# Redesigning a nanobody against GTP cyclohydrolase

The target, GTP cyclohydrolase from Bacteroidota: MAFIFPKTLEECFKQIDGFWHDSIKVKVKQWTEDEFSGKAHHGFGMWLRNNWQLWGGSRLSKYFNNLGIFHPDDMSGIILDSYHRYLTGKEIKLEEQINFYQEYWRNANEQNKKK

The starting nanobody, numbered sequentially along its chain: QVQLVESGGGLVQAGGSLRLSCAVSGRTISTLNMGWFRQAPGKEREFVAGILQPINYDYVADSAKGRFTISRDNAKNSVYLQMDSLKPEDTALYYCAARGESPLVDPDDPDDMDYWGQGTQVTVSS

Here is the predicted structure of the unmutated complex.
């Protein structure tokens, strides 16, 4: 049995486009990006993390590692937000997304070490 | 083995209400995309309402909008279809259906559903 995992963000979009019916895409486009990612995090986001092996060992997890993203929740968050931008014709701004998560973890680590 | 059992159908006057239940065994409904379908004599099975669990979203078909509401009770492992303002054209055999493990296909295509109940008859008289 051959498994084909996406290797890049663009391949993620192609696979998600193939998964969802157009009627669902129309509904999702009506939501804000935050509404979509919040609604999808535990369900579809979990499916992505598990089925695309974002916990490690996949070419997709390595793609994100090379961009400086190491937590599977952040990887699925980038995929979800980026897909919504793709659906709604907005700029992906991947570097901005990467910087956001890197700053988040930098600040969290500094707070944990203040004790 | 996943099993779905519908109940709550019956005969009702136009303008009346019914509440259909779908009890699920063999699997937790939180892992399933679920839908209600109906089939009138001589017609194809059509989508009525659905819950798309992977994106935490529920909706009804245009023909049922404003009259029917889908809901769930995870503790009872059940899905419900509240039908208000019933019309004679709502007369049909109503089916509960589910699709597991694919968070990616909405519940509005009967050919994509993995599990089906036996159906419960709803008859709306004028």
């Amino acid at each position: 049995m051959a498994f084909i995992f996406p290797k890049t963000l663009e391949e993620c979009f192609k696979q998600i486009d193939g998964f969802w019916h157009d009627s669902i895409k129309v509904k999702v486009k009506q939501w804000t990006e935050d509404e979509f990612s919040g609604k999808a995090h535990h369900g579809f986001g979990m499916w992505l993390r598990n089925n695309w092996q974002l916990w490690g060992g996949s070419r997709l997890s390595k793609y994100f590692n090379n961009l400086g993203i190491f937590h599977p929740d952040d990887m699925s968050g980038i995929i979800l937000d980026s897909y919504h931008r793709y659906l709604t014709g907005k700029e992906i701004k991947l570097e901005e997304q990467i910087n956001f998560y890197q700053e988040y973890w930098r600040n969290a680590n500094e707070q944990n070490k203040k004790k | 083995q996943v099993q779905l059992v519908e109940s709550g159908g019956g005969l009702v006057q136009a303008g009346g209400s019914l509440r259909l239940s779908c009890a699920v065994s063999g699997r937790t409904i939180s892992t399933l995309n679920m839908g209600w379908f109906r089939q009138a004599p001589g017609k194809e099975r059509e989508f009525v309402a659905g819950i798309l669990q992977p994106i935490n979203y529920d909706y009804v078909a245009d023909s049922a909008k404003g009259r029917f509401t889908i809901s769930r009770d995870n503790a009872k492992n059940s899905v419900y279809l509240q039908m208000d303002s019933l019309k004679p054209e709502d007369t049909a055999l109503y089916y509960c259906a589910a699709r597991g493990e694919s968070p990616l296909v909405d519940p509005d295509d009967p050919d994509d559903m993995d599990y089906w109940g036996q159906g419960t008859q709803v008859t709306v008289s004028s």

All structures and binding outcomes here are computational predictions, not measurements.

## The binder's CDR3 and CDR2 loops

Problem: Does D106V/D108N reduce the binder's affinity for the target?

Solution: Yes, predicted affinity decreases. The mutant removes two negative charges from CDR3, but neither it nor the starting design is placed reliably on the target, so contacts cannot explain the drop. The start remains the reference, the best design so far and the one each mutant is built from.

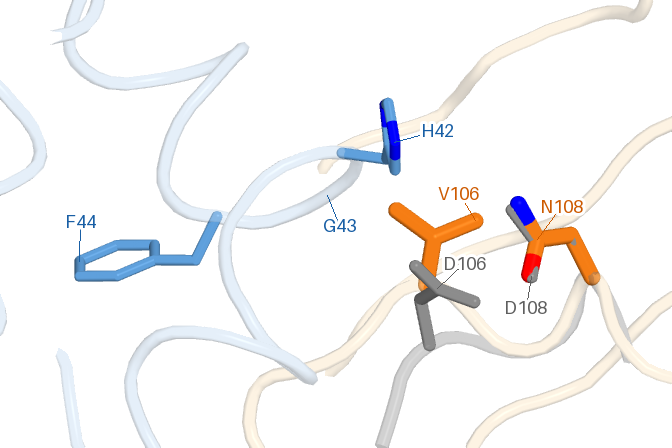
D106V/D108N near target H42, G43 and F44, with the old binder laid onto the new pose, old side chains gray, new ones orange and target residues blue. Each close-up shows one of several predicted models, with close polar atoms joined by dashes; some don't hold up in repeat predictions, and the text doesn't count them.

Problem: Is the interaction likely to be reinforced by P54L/D106N?

Solution: Yes, likely reinforced, and this becomes the reference. The model now finds a credible pose. In CDR2, L54 rests against target G43, F44 and W47 and forms a backbone-to-backbone hydrogen bond with F44, while binder N106 meets target H21. Unlike proline, leucine has a backbone NH to donate, which may help, though the two substitutions are not tested separately.

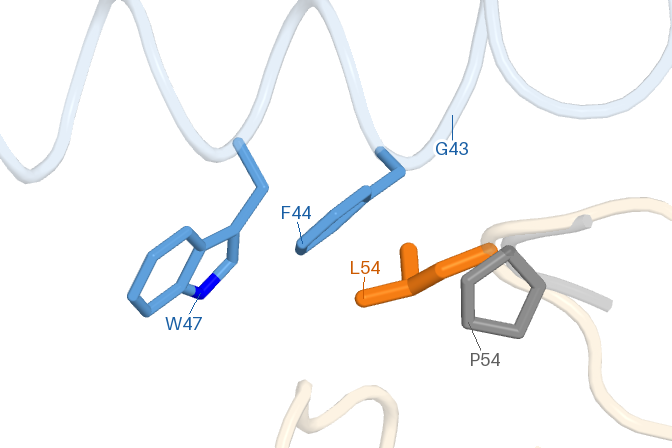
P54L with target G43, F44 and W47.

Problem: Is the effect of Q53W/G100L/D108E on affinity enhancing, neutral or detrimental?

Solution: Enhancing, by prediction, and all three carry forward. Binder positions 53 and 100 make no consistent target contact before or after, and E108 gives up the faint touch D108 had with target H21 and S23. The contacts do not account for this gain.

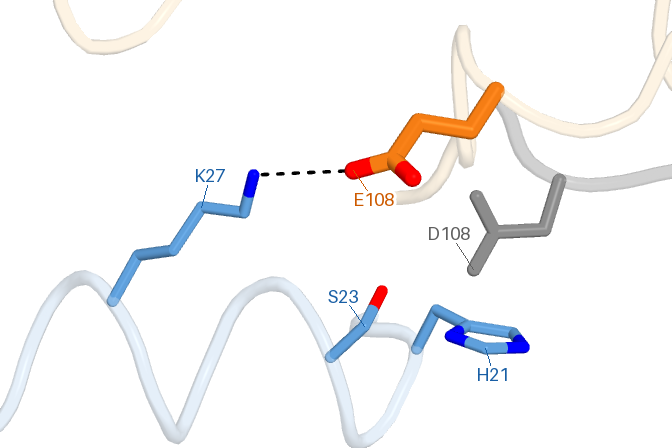
D108E with target H21, S23 and K27.

## Binder positions 57 and 103

Problem: Does N56D/Y57L/P103F/L104P weaken binding?

Solution: No, predicted affinity rises, giving a new reference. F103 keeps proline's contacts with target F19, F44 and W47 and adds W20, which binder position 104 lets go. A phenyl ring plausibly suits this aromatic cluster. In CDR2, D56 forms a salt bridge with target K39, and L57 adds target I24 to the K27 and W31 that tyrosine reached. Any of these could contribute.

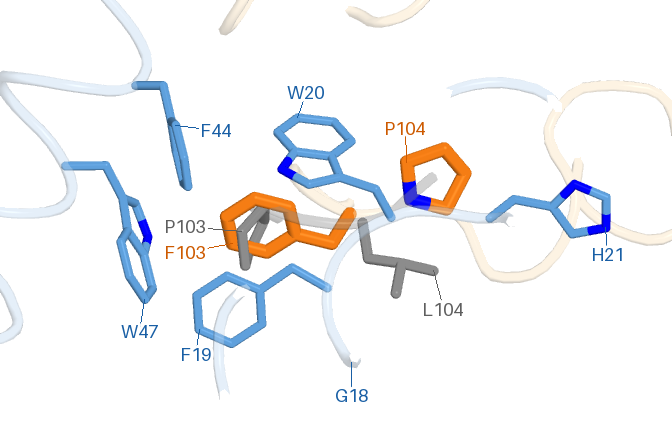
P103F/L104P with target G18, F19, W20, H21, F44 and W47.

Problem: Is L57Y/F103I/E108I likely to reinforce the interaction?

Solution: No, it is likely undermined severely, so the reference stays. Y57 reaches the same target residues as leucine, but I103 only grazes target W47, abandoning F19, W20 and F44. I108 trades a hydrogen bond to target S23 for contact with H21, and the salt bridge to target K39 disappears. Losing the aromatic contacts is a plausible cause, though not an isolated one.

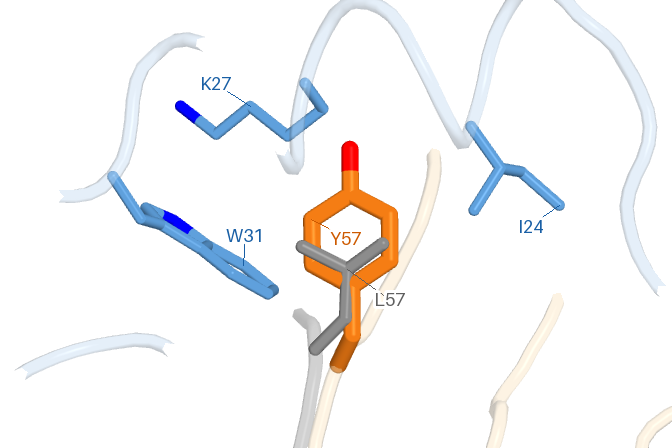
L57Y with target I24, K27 and W31.

## CDR2 and target K39

Problem: How should D56F/L57P be classified: enhancing, neutral or detrimental?

Solution: Strongly detrimental in the model, and it is set aside. No trustworthy pose remains. Phenylalanine cannot replace aspartate's salt bridge to target K39, and proline may distort the stretch where L57 lay against target I24, K27 and W31.

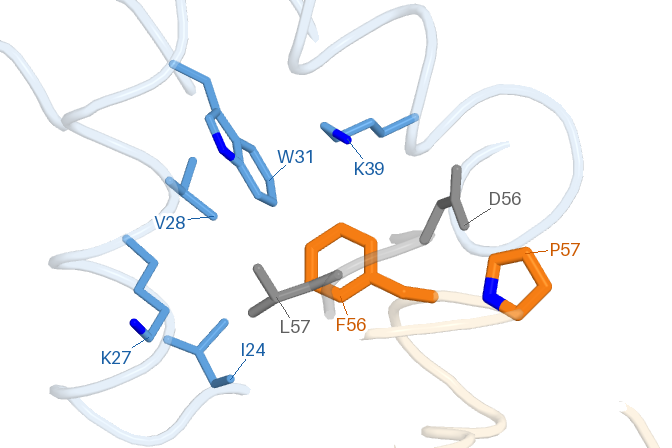
D56F/L57P with target I24, K27, V28, W31 and K39.

Problem: Does L54F/I55V/D56Q/L57F reduce affinity?

Solution: Yes, predicted affinity falls sharply, and the reference holds. The pose again becomes uncertain. In the reference, binder L54 and I55 both sit against target W20 and F44. Adding rings at 54 and 57, shortening 55 and neutralizing 56 may spoil a close fit, but no single culprit can be named.

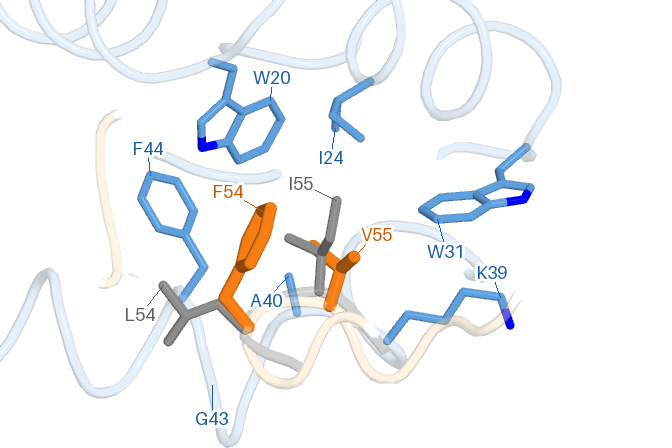
L54F/I55V with target W20, I24, W31, K39, A40, G43 and F44.

Problem: Is the interaction likely to be strengthened by D56N/S102D?

Solution: Yes, likely strengthened, and both substitutions are kept. N56 stays against target K39, exchanging the salt bridge for a hydrogen bond to its backbone. In CDR3, D102 loses serine's slight contact with target W20. The source of the gain is unclear, but the salt bridge appears dispensable.

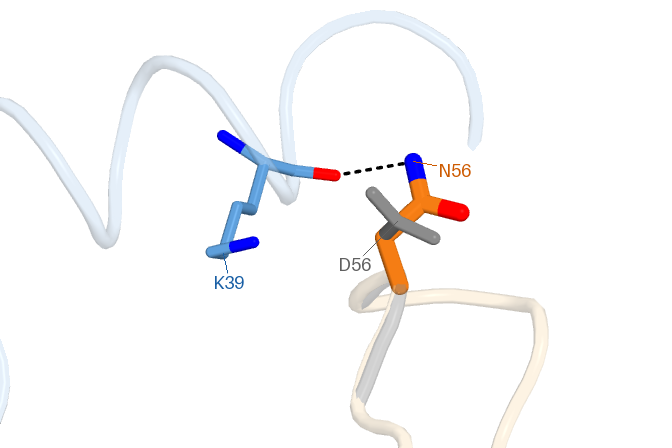
D56N with target K39.

## The flanks of CDR2 and CDR3

Problem: Is L52P/D102S/F103Y/E108P enhancing, neutral or detrimental?

Solution: Predicted to be heavily detrimental, so nothing carries forward. The binder can no longer be placed with confidence. L52 had leaned on target I24, and F103 on the aromatic cluster. Two new prolines could reshape the loops, and tyrosine brings a polar hydroxyl to a largely nonpolar site.

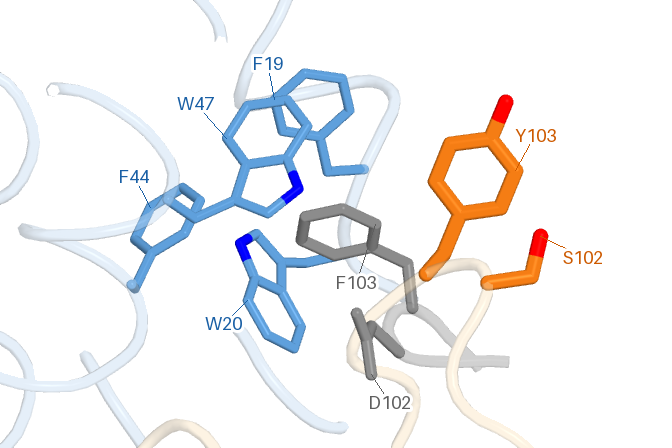
F103Y/D102S with target F19, W20, F44 and W47, the mutant laid onto the earlier design's pose.

Problem: Does W53I/Y59L lower affinity for the target?

Solution: Yes, modelled affinity drops, and the reference is unchanged. I53 loses tryptophan's light touch on target G43, while L59 keeps target K27 but no longer reaches I24. Binder K65 also comes close to target K27. Less coverage and repulsion between the lysines may both matter.

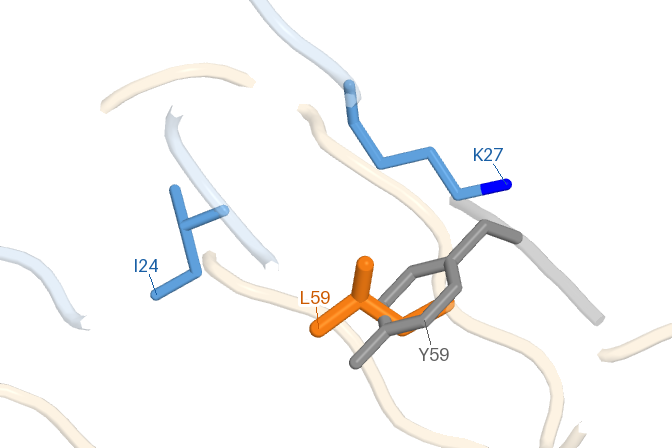
Y59L with target I24 and K27.

## CDR3 and target F19, W20 and H21

Problem: Is D102R/V105L/P107W likely to reinforce binding?

Solution: No, binding is likely much weaker, and the mutant is dropped. Yet L105, where valine only brushed target H21, gains backbone hydrogen bonds with F19 and H21 and contacts with W20 and I24. W107 keeps target I24 but loses H21, and position 102 remains out of steady contact. These changes hardly explain so large a loss, though P107 may have helped hold the loop's shape.

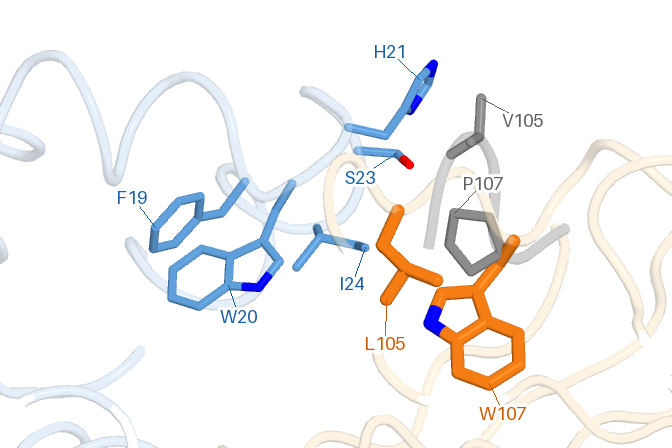
V105L/P107W with target F19, W20, H21, S23 and I24.

Problem: Does F103Y/N106S count as enhancing, neutral or detrimental?

Solution: Detrimental, according to the prediction, so the reference stands. Y103 leaves target F19, W20, F44 and W47 and contacts M1 instead. S106 hydrogen-bonds to the backbone of target F19 and H21, while binder N56 loses its bond to target K39. The new polar contacts apparently fail to make up for the vacated cluster.

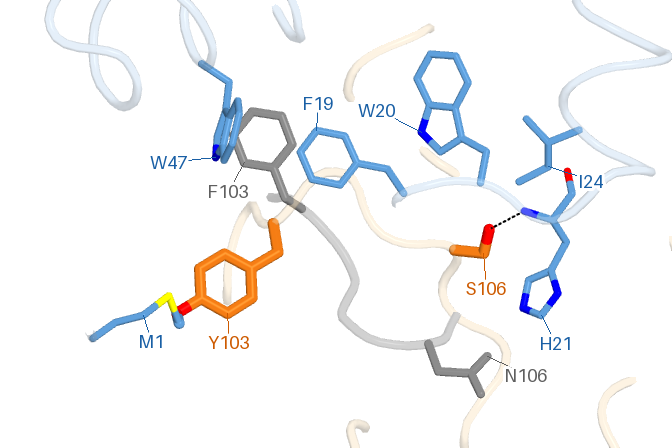
F103Y/N106S with target M1, F19, W20, H21, I24 and W47, the old binder laid onto the new pose.

Problem: Does L54A/F103V/P104L/N106D reduce affinity?

Solution: Yes, computed affinity falls steeply, and none of the four is kept. A54 retains its backbone bond with target F44 but loses W20 and G43. V103 reaches target F44 and W47, with a backbone hydrogen bond to W20, but loses F19. L104 picks up target F19 and W47, and D106 bonds to the backbone of target H21. These gains may not offset shrinking two hydrophobic anchors.

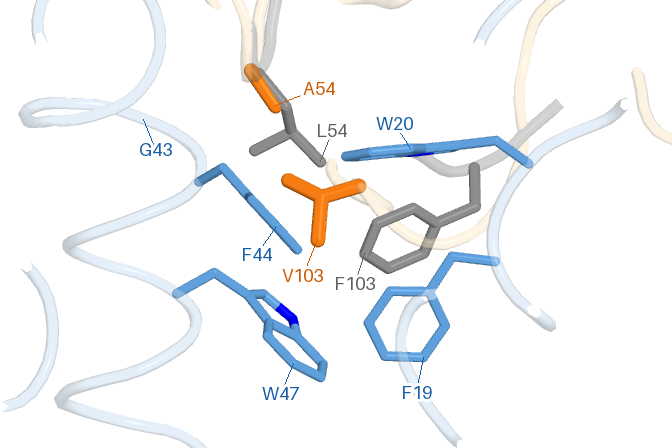
L54A/F103V with target F19, W20, G43, F44 and W47.

Problem: Is the interaction likely to be reinforced by N33D/F103V?

Solution: No, likely undermined badly, leaving the reference in place. Binder position 33, in CDR1, has no steady target contact either way, while V103 retains only a glancing contact with target W47. Valine seems too small to span the aromatic cluster, although an indirect effect of the new charge cannot be excluded.

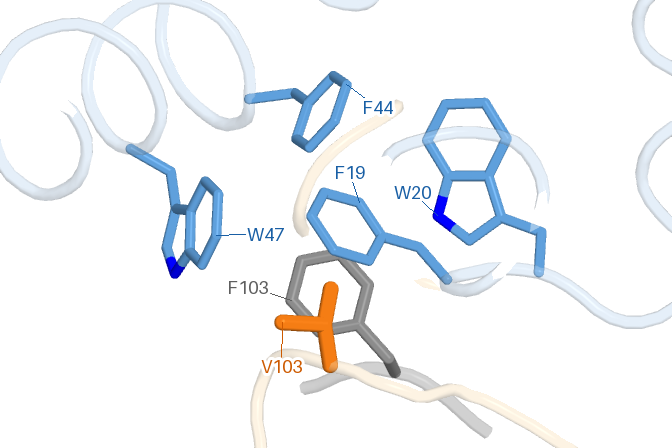
F103V with target F19, W20, F44 and W47.

## CDR2 and the target helix around K27

Problem: Is L57M/N106D enhancing, neutral or detrimental?

Solution: Enhancing, in the model, and it becomes the reference. M57 keeps target I24, K27 and W31 and adds V28, while binder Y59 lets go of I24. D106 contacts target H21 more lightly than asparagine did. Methionine's longer, flexible chain may follow this surface better, though the substitutions are only tested together here.

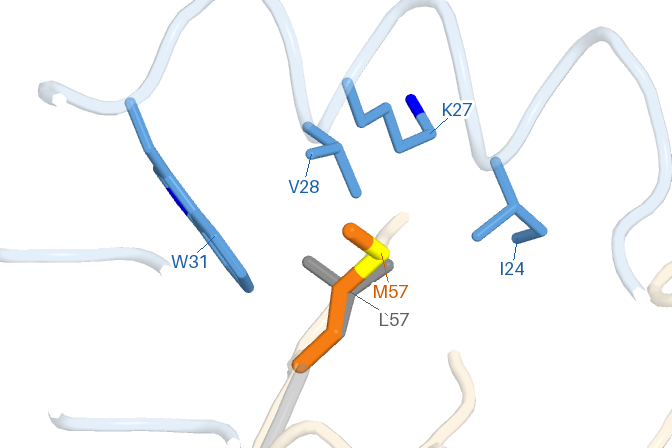
L57M with target I24, K27, V28 and W31.

## What this target wants

That mutant is the best overall, with a confidently modelled interface and far better predicted binding than the start.

Its sequence: QVQLVESGGGLVQAGGSLRLSCAVSGRTISTLNMGWFRQAPGKEREFVAGILWLINMDYVADSAKGRFTISRDNAKNSVYLQMDSLKPEDTALYYCAARLEDFPVDPEDPDDMDYWGQGTQVTVSS

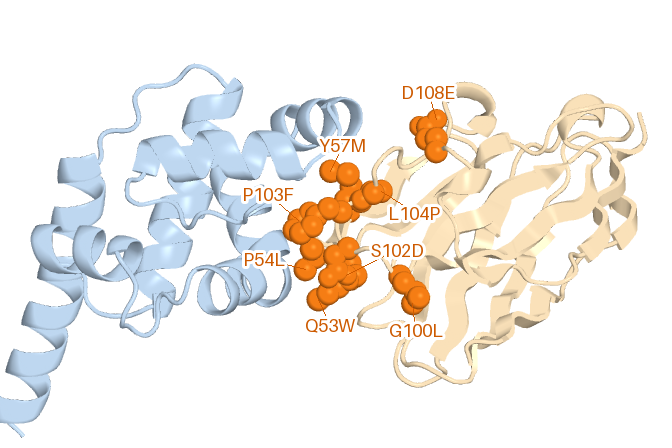
The final complex, with the target pale blue, the binder pale orange and side chains that differ from the start as orange spheres.

The predictions favor a mostly hydrophobic interface built from CDR2 and CDR3. Binder position 103 does best with phenylalanine, spanning target F19, W20, F44 and W47. Every mutant replacing it with isoleucine, valine or tyrosine fares worse, though always alongside other substitutions. Binder L54 and I55 supply aliphatic bulk against target W20 and F44, with L54 also making a backbone hydrogen bond.

A flexible nonpolar chain at binder position 57, such as methionine, suits target I24, K27, V28 and W31. A small polar residue at 56 suits target K39 and need not be charged. Binder L52, W53, Y59 and P107 complete the contact surface.

The predictions argue against shrinking the side chains at 54 and 103, putting proline at 52 or 57, and adding several rings to CDR2 at once. They also caution against chasing extra hydrogen bonds from CDR3, since several mutants gain them and still bind worse in the model.